Reading side-chain swaps in a nanobody against a ribonuclease P protein

The target is the protein component of ribonuclease P from Chloroflexota: MHKKHRLRANADIERLRREGRSQAHPLLVILMLPNDREISRFGFAVGRRIGNAARRNQIKRRMREAVRHRLARQEVSSGWDVLLIARRPIAEASYQQVDEAIGLLLRRAKLVNEGLL

The binder starts as this nanobody: QVQLVESGGGLVQAGGSLRLSCTASGRTFSIKTMAWFRQAPGKERDRVSAIYLGLGMTWYHDSVKGRFTISRDNAKNTVYLQMNSLKPEDTAVYYCAASLRRGGVRVSNFDYWGQGTQVTVSS

This is the structural model for those sequences.
Amino acid sequence: MHKKHRLRANADIERLRREGRSQAHPLLVILMLPNDREISRFGFAVGRRIGNAARRNQIKRRMREAVRHRLARQEVSSGWDVLLIARRPIAEASYQQVDEAIGLLLRRAKLVNEGLL
Amino acid sequence: QVQLVESGGGLVQAGGSLRLSCTASGRTFSIKTMAWFRQAPGKERDRVSAIYLGLGMTWYHDSVKGRFTISRDNAKNTVYLQMNSLKPEDTAVYYCAASLRRGGVRVSNFDYWGQGTQVTVSS
């Protein structure tokens, strides 16, 4: 559970869509902006073209879980607002493929903690 | 073990321009983020702009967007703040700050600070 890590406000999501830096993967895209908080926040978008409501909710749940376990292990840098946007191929992806895609995107965006010395 | 030295402050009339510089020395390869903050008399230190080194990403407070530009000269370990169309409300001590992390733009996320340079914008 990561309620404090949820990006909920429409204004914040709209700013992210307008101004966010993107990183793309065949399964999904991330948009990112720095925030003024102590923690990172995450939003998830699955468009109607991806599938029916049940399928979209399943995909959204998988993306949340992939982010949740990384937050629990303190692998993600703090102070970022991030929107994960599903692309059509995600509908045919396994959980493991979704999880690996998110891990790769976070590393490419340099949002992974590198450890403190 | 990072030292920051600001320069370029001064007195300027409203509508004018100034360019602030911040030169980093010491263990500069560890720096992940550099930022400008400002503190007006009687107010708290407030964020102005940031540059995320290695990401090619910049951030601006809404009050300075379109007027201020943050940039970096990698060869000189120097970050600049070009301030155009200055207003009396921009009057403050400007501080350069550096962080070893890529975090949000907050005072608490910055480990190293310069001594500050005064910018005064007259009517």

The target site includes strand residues Arg21, Leu33, Pro34 and Trp80, an acid-rich loop from Asn35 to Glu38, and loop residues Ser78, Gly79 and Lys110. The binder meets it with CDR2, CDR3 and a few framework residues. Numbering is sequential along each chain and follows no antibody scheme.

All structures and effects on binding here are computed, and none is measured. Each candidate carries one or two swaps in the binder and is compared with the parent sequence, the best design so far.

What happens when Met57 to Glu in CDR2 is combined with Arg102 to Gln in CDR3? The pair is predicted to weaken binding greatly, leaving no reliable bound structure. Met57 lies against target Arg21, Leu33, Pro34 and Trp80, while Arg102 touches target Lys110. A charge on that largely nonpolar patch may be costly, but the two swaps cannot be separated here.

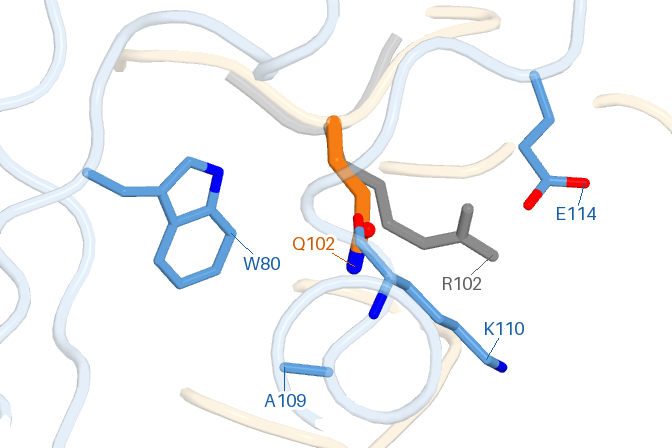
Arg102 to Gln near target Trp80 and Lys110, with the old side chain gray, the new one orange and target residues blue. Dashes in these pictures mark polar contacts in a single prediction; the description keeps to bonds found in a majority of the models.

How does Arg106 to Leu in CDR3 fare? It is predicted to be tolerated. Leucine still rests on target Arg37 and Glu38 but gives up arginine's hydrogen bond to the Asp36 backbone and its salt bridge with Glu38, so those bonds appear dispensable.

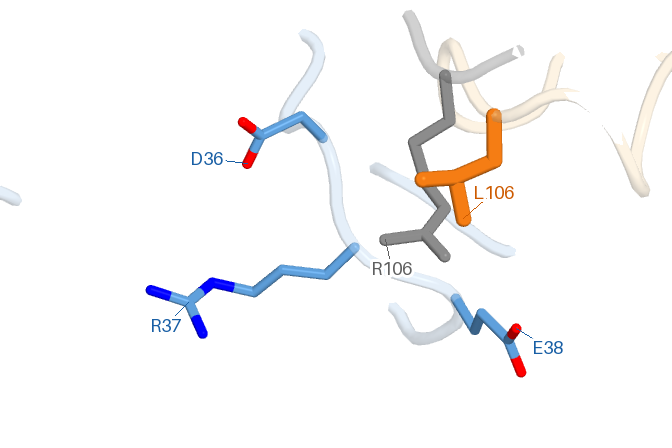
Arg106 to Leu beside target Asp36, Arg37 and Glu38.

What about Gly104 to Glu, also in CDR3? This is predicted to be severely damaging, and no dependable docked position emerges. The glycine only grazes target Asn35, Ser78 and Gly79. Glutamate may crowd that space and bring negative charge too near the target's acidic loop.

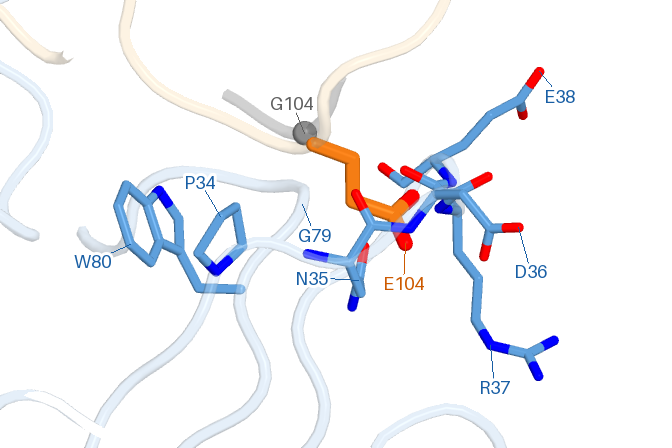
Gly104 to Glu, overlaid on the parent's pose, near target Asn35, Glu38 and Gly79.

Does reversing a charge with Arg102 to Glu matter? Predicted binding hardly changes. The contact with target Lys110 goes, along with the like-charge pairing, but the hydrogen bond to target Trp80 survives because it uses the binder's backbone.

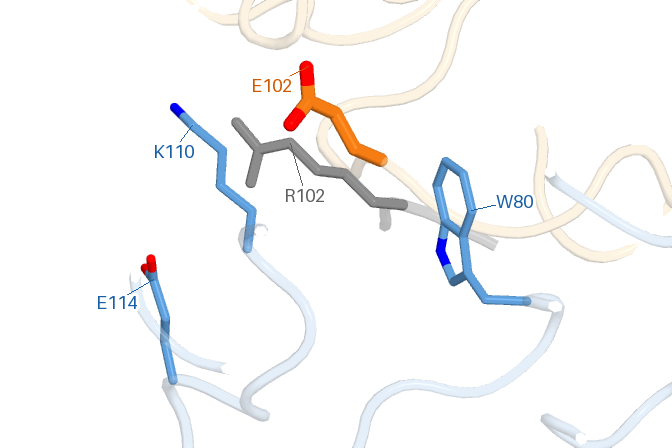
Arg102 to Glu near target Trp80, Lys110 and Glu114.

How does CDR2 respond to Tyr52 to Arg? Binding is predicted to weaken sharply, with no trustworthy complex. The tyrosine ring sits against target Pro34 and Trp80, and a flexible, charged chain is probably a poor substitute for that flat surface.

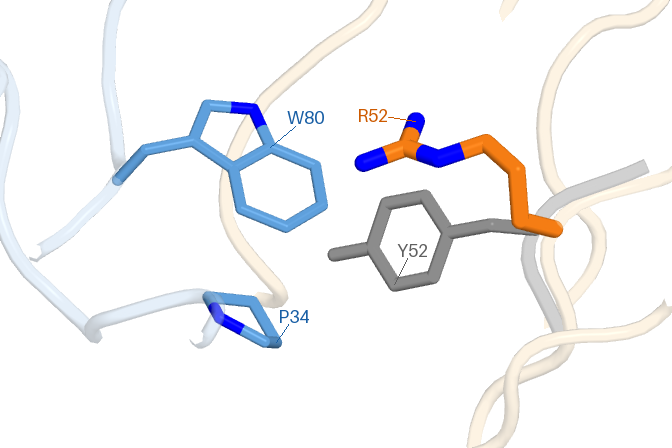
Arg replacing Tyr52, overlaid on the parent's pose, beside target Pro34 and Trp80.

What follows from Leu55 to Gln in the same loop? The swap is predicted to be tolerated. Glutamine keeps the backbone hydrogen bond to target Arg21 and the packing against Trp80 and Lys110. It loses the packing on Arg21 but bonds to the Lys110 backbone, apparently an even trade.

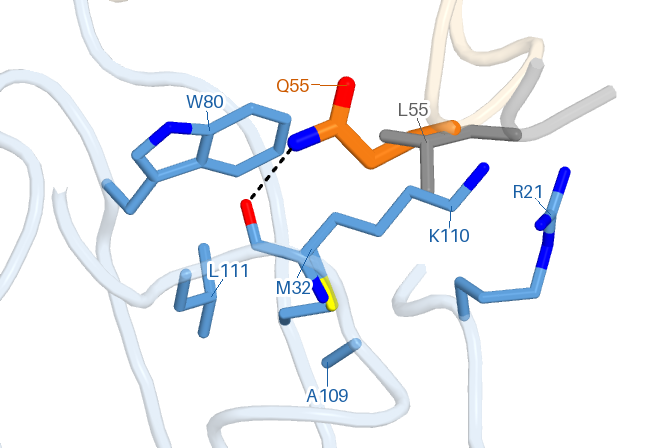
Leu55 to Gln among target Arg21, Trp80 and Lys110.

What if Met57 to Trp accompanies Gly104 to Ser? Together they are predicted to be highly damaging, and the binder finds no convincing placement. Tryptophan may be too bulky for methionine's spot beside target Leu33 and Trp80, or serine may disturb CDR3 near target Gly79.

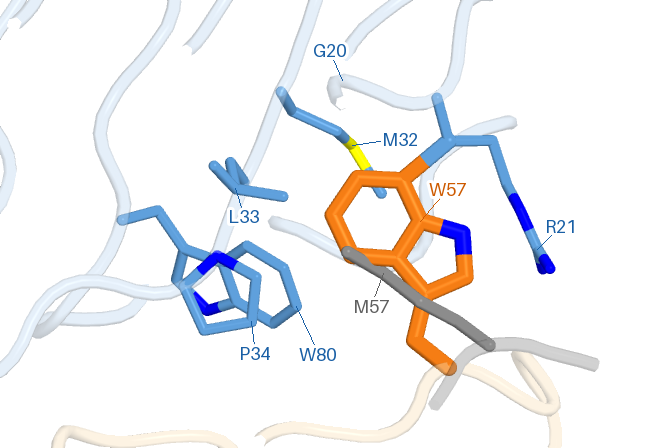
Met57 to Trp near target Arg21, Leu33, Pro34 and Trp80.

And Tyr52 to Phe together with Arg106 to Lys? This candidate is predicted to strengthen binding and becomes the parent sequence. Phenylalanine keeps the ring against target Pro34 and Trp80. Lysine lies along target Asp36, Arg37 and Glu38 without arginine's hydrogen bond or salt bridge, and binder Val105 now touches Asp36. These contacts do not clearly explain the gain, and neither swap can take sole credit.

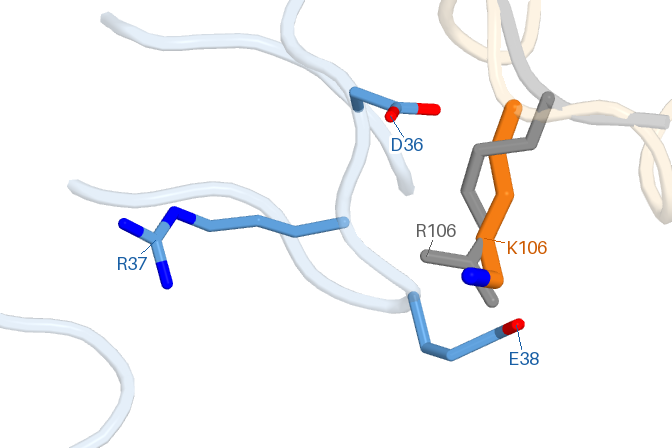
Arg106 to Lys beside target Asp36, Arg37 and Glu38.

What does Ser99 to Gly do at the base of CDR3? It is predicted to weaken binding greatly. Neither residue makes steady contact with the target, so contacts offer no explanation. Glycine may loosen the loop.

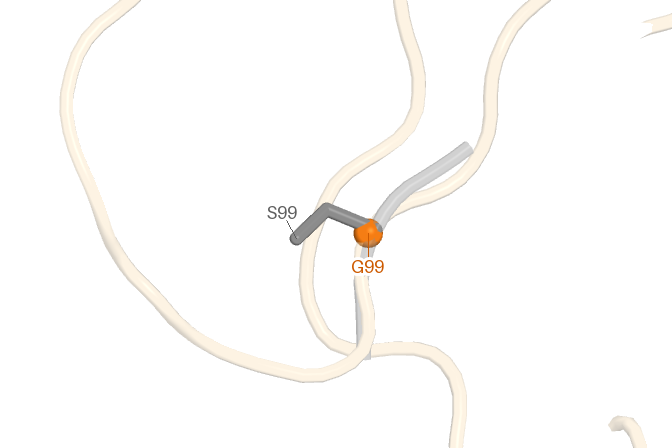
Ser99 to Gly, with no target residue close enough to draw.

How is Val105 to Asp received in CDR3? It is predicted to be very damaging, with no reliable binding arrangement. Valine rests against target Asp36, so the swap would put two carboxylates together, and they probably repel.

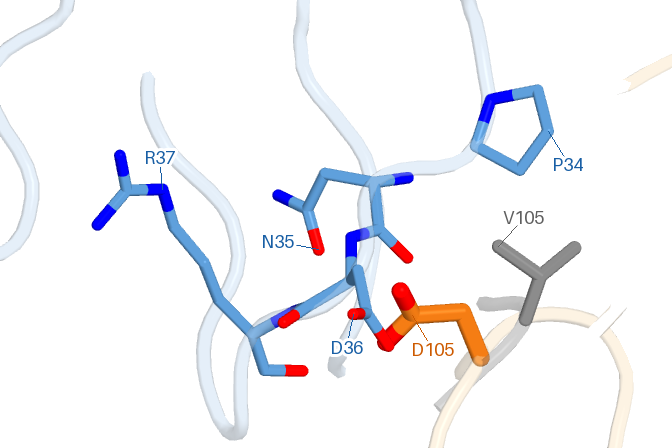
Val105 to Asp, overlaid on the parent's pose, near target Pro34, Asn35 and Asp36.

What comes of pairing Gly104 to Ser with Ser108 to Ala in CDR3? Binding is predicted to weaken. Ser104 forms hydrogen bonds with the backbone of target Arg37 and Ser78, while Ala108 loses serine's bond to target Glu38. Either swap could be responsible, and new bonds evidently do not guarantee a gain.

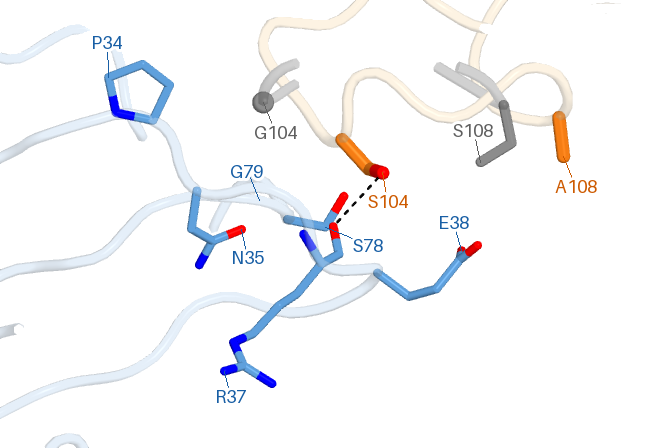
Gly104 to Ser and Ser108 to Ala near target Arg37, Glu38 and Ser78.

What is the effect of Gly56 to Trp in CDR2? It is predicted to be damaging. Glycine brushes target Arg21, whereas tryptophan finds no steady partner. The large ring may disturb the loop while giving nothing back.

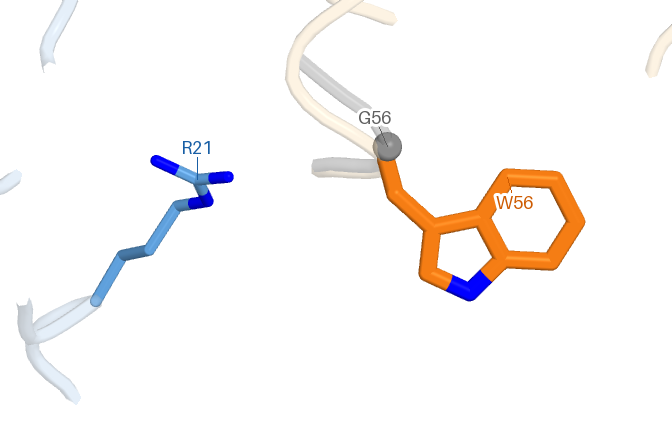
Gly56 to Trp near target Arg21.

And Gly56 to Ala? This one is predicted to be tolerated. Alanine keeps the light touch on target Arg21, although binder Val105 slips off target Asp36. The position seems to accept a small side chain.

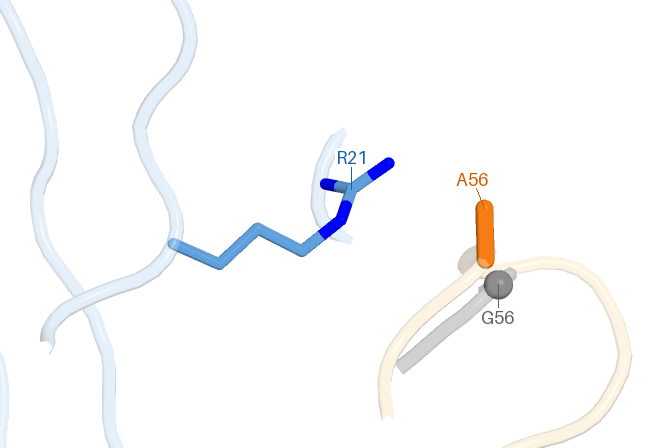
Gly56 to Ala near target Arg21.

Where does Gly104 to Gln lead? Predicted binding falls steeply, and no credible complex forms. Glutamine is uncharged, yet it fares like glutamate. With the serine candidates also losing ground, this suggests that the spot beside target Ser78 and Gly79 needs glycine's small size or backbone freedom.

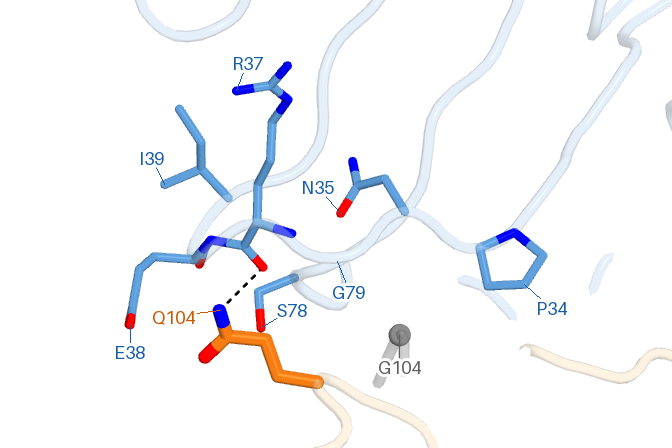
Gly104 to Gln near target Asn35, Ser78 and Gly79.

How does Ser108 to Arg turn out? It is predicted to be severely damaging. Arginine replaces serine's hydrogen bond to target Glu38 with packing and a salt bridge, so the contacts do not explain the loss. As the alanine candidate also suffered, serine itself may help shape CDR3.

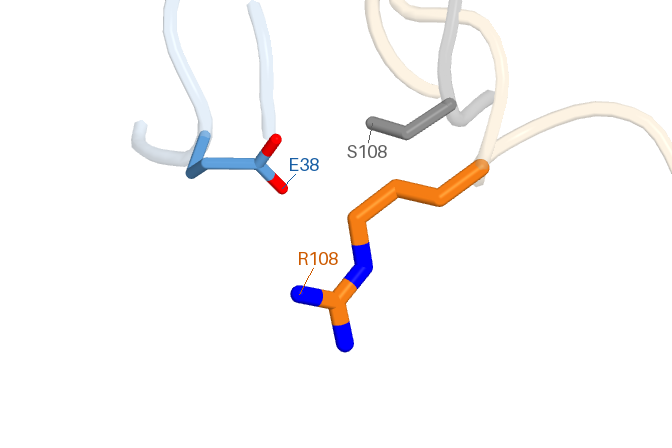
Ser108 to Arg beside target Glu38.

What if Met57 to Glu comes with Lys106 to Arg? The combination is predicted to weaken binding greatly, with no dependable bound structure. Met57 covers target Arg21, Leu33 and Trp80, and Lys106 lies on the acidic loop. Arg106 was present in the starting design and both Glu57 candidates fare badly, so glutamate is the likelier cause, though it is never tested alone.

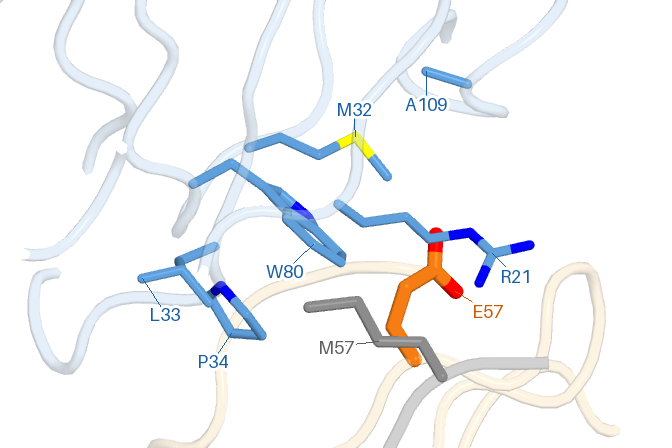
Met57 to Glu near target Arg21, Leu33 and Trp80.

Does Leu55 to Phe make a difference? Little change in binding is predicted. The ring keeps leucine's contacts with target Arg21, Trp80 and Lys110 and also reaches Met32. Leucine, glutamine and phenylalanine all retain the backbone bond to Arg21, which may matter more than the side chain.

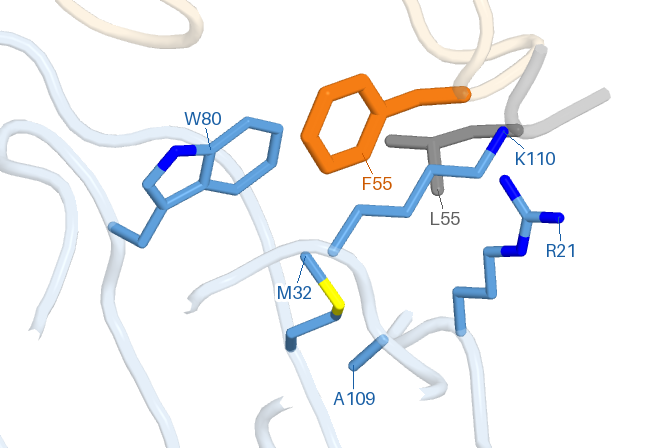
Leu55 to Phe among target Arg21, Met32, Trp80 and Lys110.

What about Gly103 to Lys in CDR3? It is predicted to be advantageous, and this candidate becomes the parent sequence. Like glycine, lysine only skims target Ser78 and Trp80. Elsewhere, binder Leu55 shifts from target Trp80 to Ala109, and binder Asp62 regains a salt bridge with target Arg15 while nearing the like-charged Glu19. The benefit may be indirect, through a small change in how the binder sits.

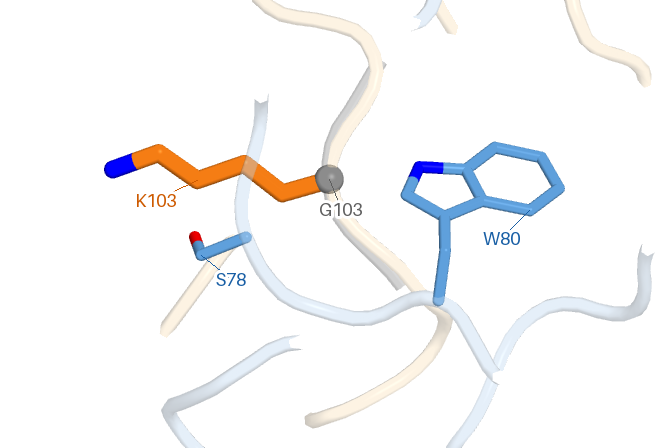
Gly103 to Lys near target Ser78 and Trp80.

How does Asn109 to Arg in CDR3 compare? The swap is predicted to strengthen binding and is carried forward. Asparagine has no steady target contact. Arginine reaches target Glu38, packing against it, forming a salt bridge and bonding to its backbone, and it also hydrogen-bonds to target Ser78. Its length and charge seem well matched to this acidic edge.

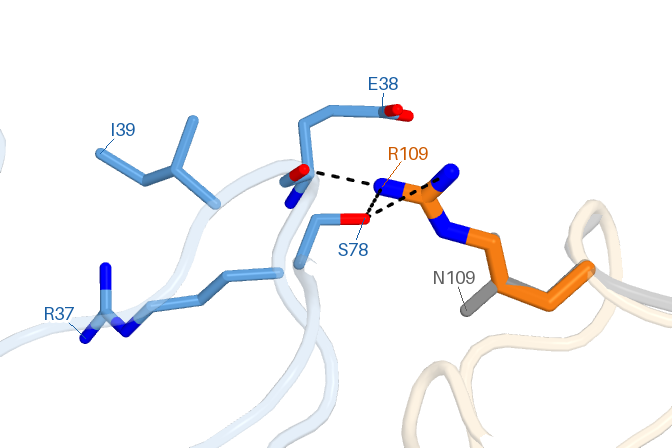
Asn109 to Arg near target Glu38 and Ser78.

The best design overall carries Tyr52 to Phe, Gly103 to Lys, Arg106 to Lys and Asn109 to Arg. It is predicted to bind far better than the start, with a confidently modelled interface.

Its sequence is: QVQLVESGGGLVQAGGSLRLSCTASGRTFSIKTMAWFRQAPGKERDRVSAIFLGLGMTWYHDSVKGRFTISRDNAKNTVYLQMNSLKPEDTAVYYCAASLRRKGVKVSRFDYWGQGTQVTVSS

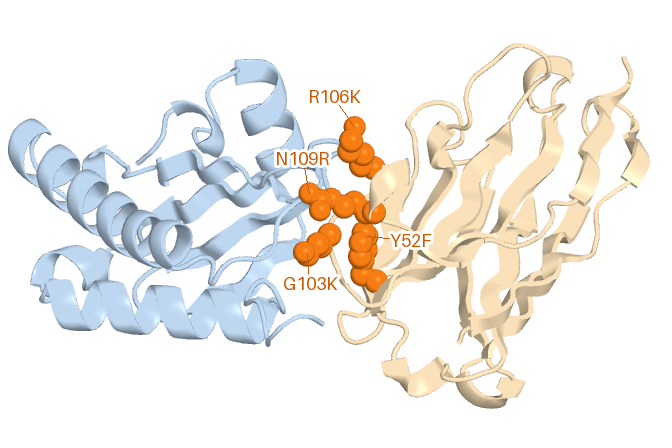
The final complex, with the target pale blue, the binder pale orange and the changed side chains as orange spheres.

For this target, the predictions favor covering Leu33, Pro34 and Trp80 with nonpolar side chains: an aromatic ring at binder position 52 and methionine at 57, alongside Trp59. At the target's acidic loop, they favor binder Val105 and an arginine at 109 that reaches Glu38, with framework Arg47 pairing with Asp36. Lysine is favored at binder position 103 and accepted at 106. Binder positions 55 and 102 make backbone hydrogen bonds and accept varied side chains.

The predictions also favor keeping binder Ser99, Gly104 and Ser108, and a small residue at 56. They count against acids at 104 and 105, arginine at 52, and probably charge or bulk at 57. Positive charge near target Glu38 is not enough by itself, since arginine is predicted to help at binder position 109 and to do great harm at 108.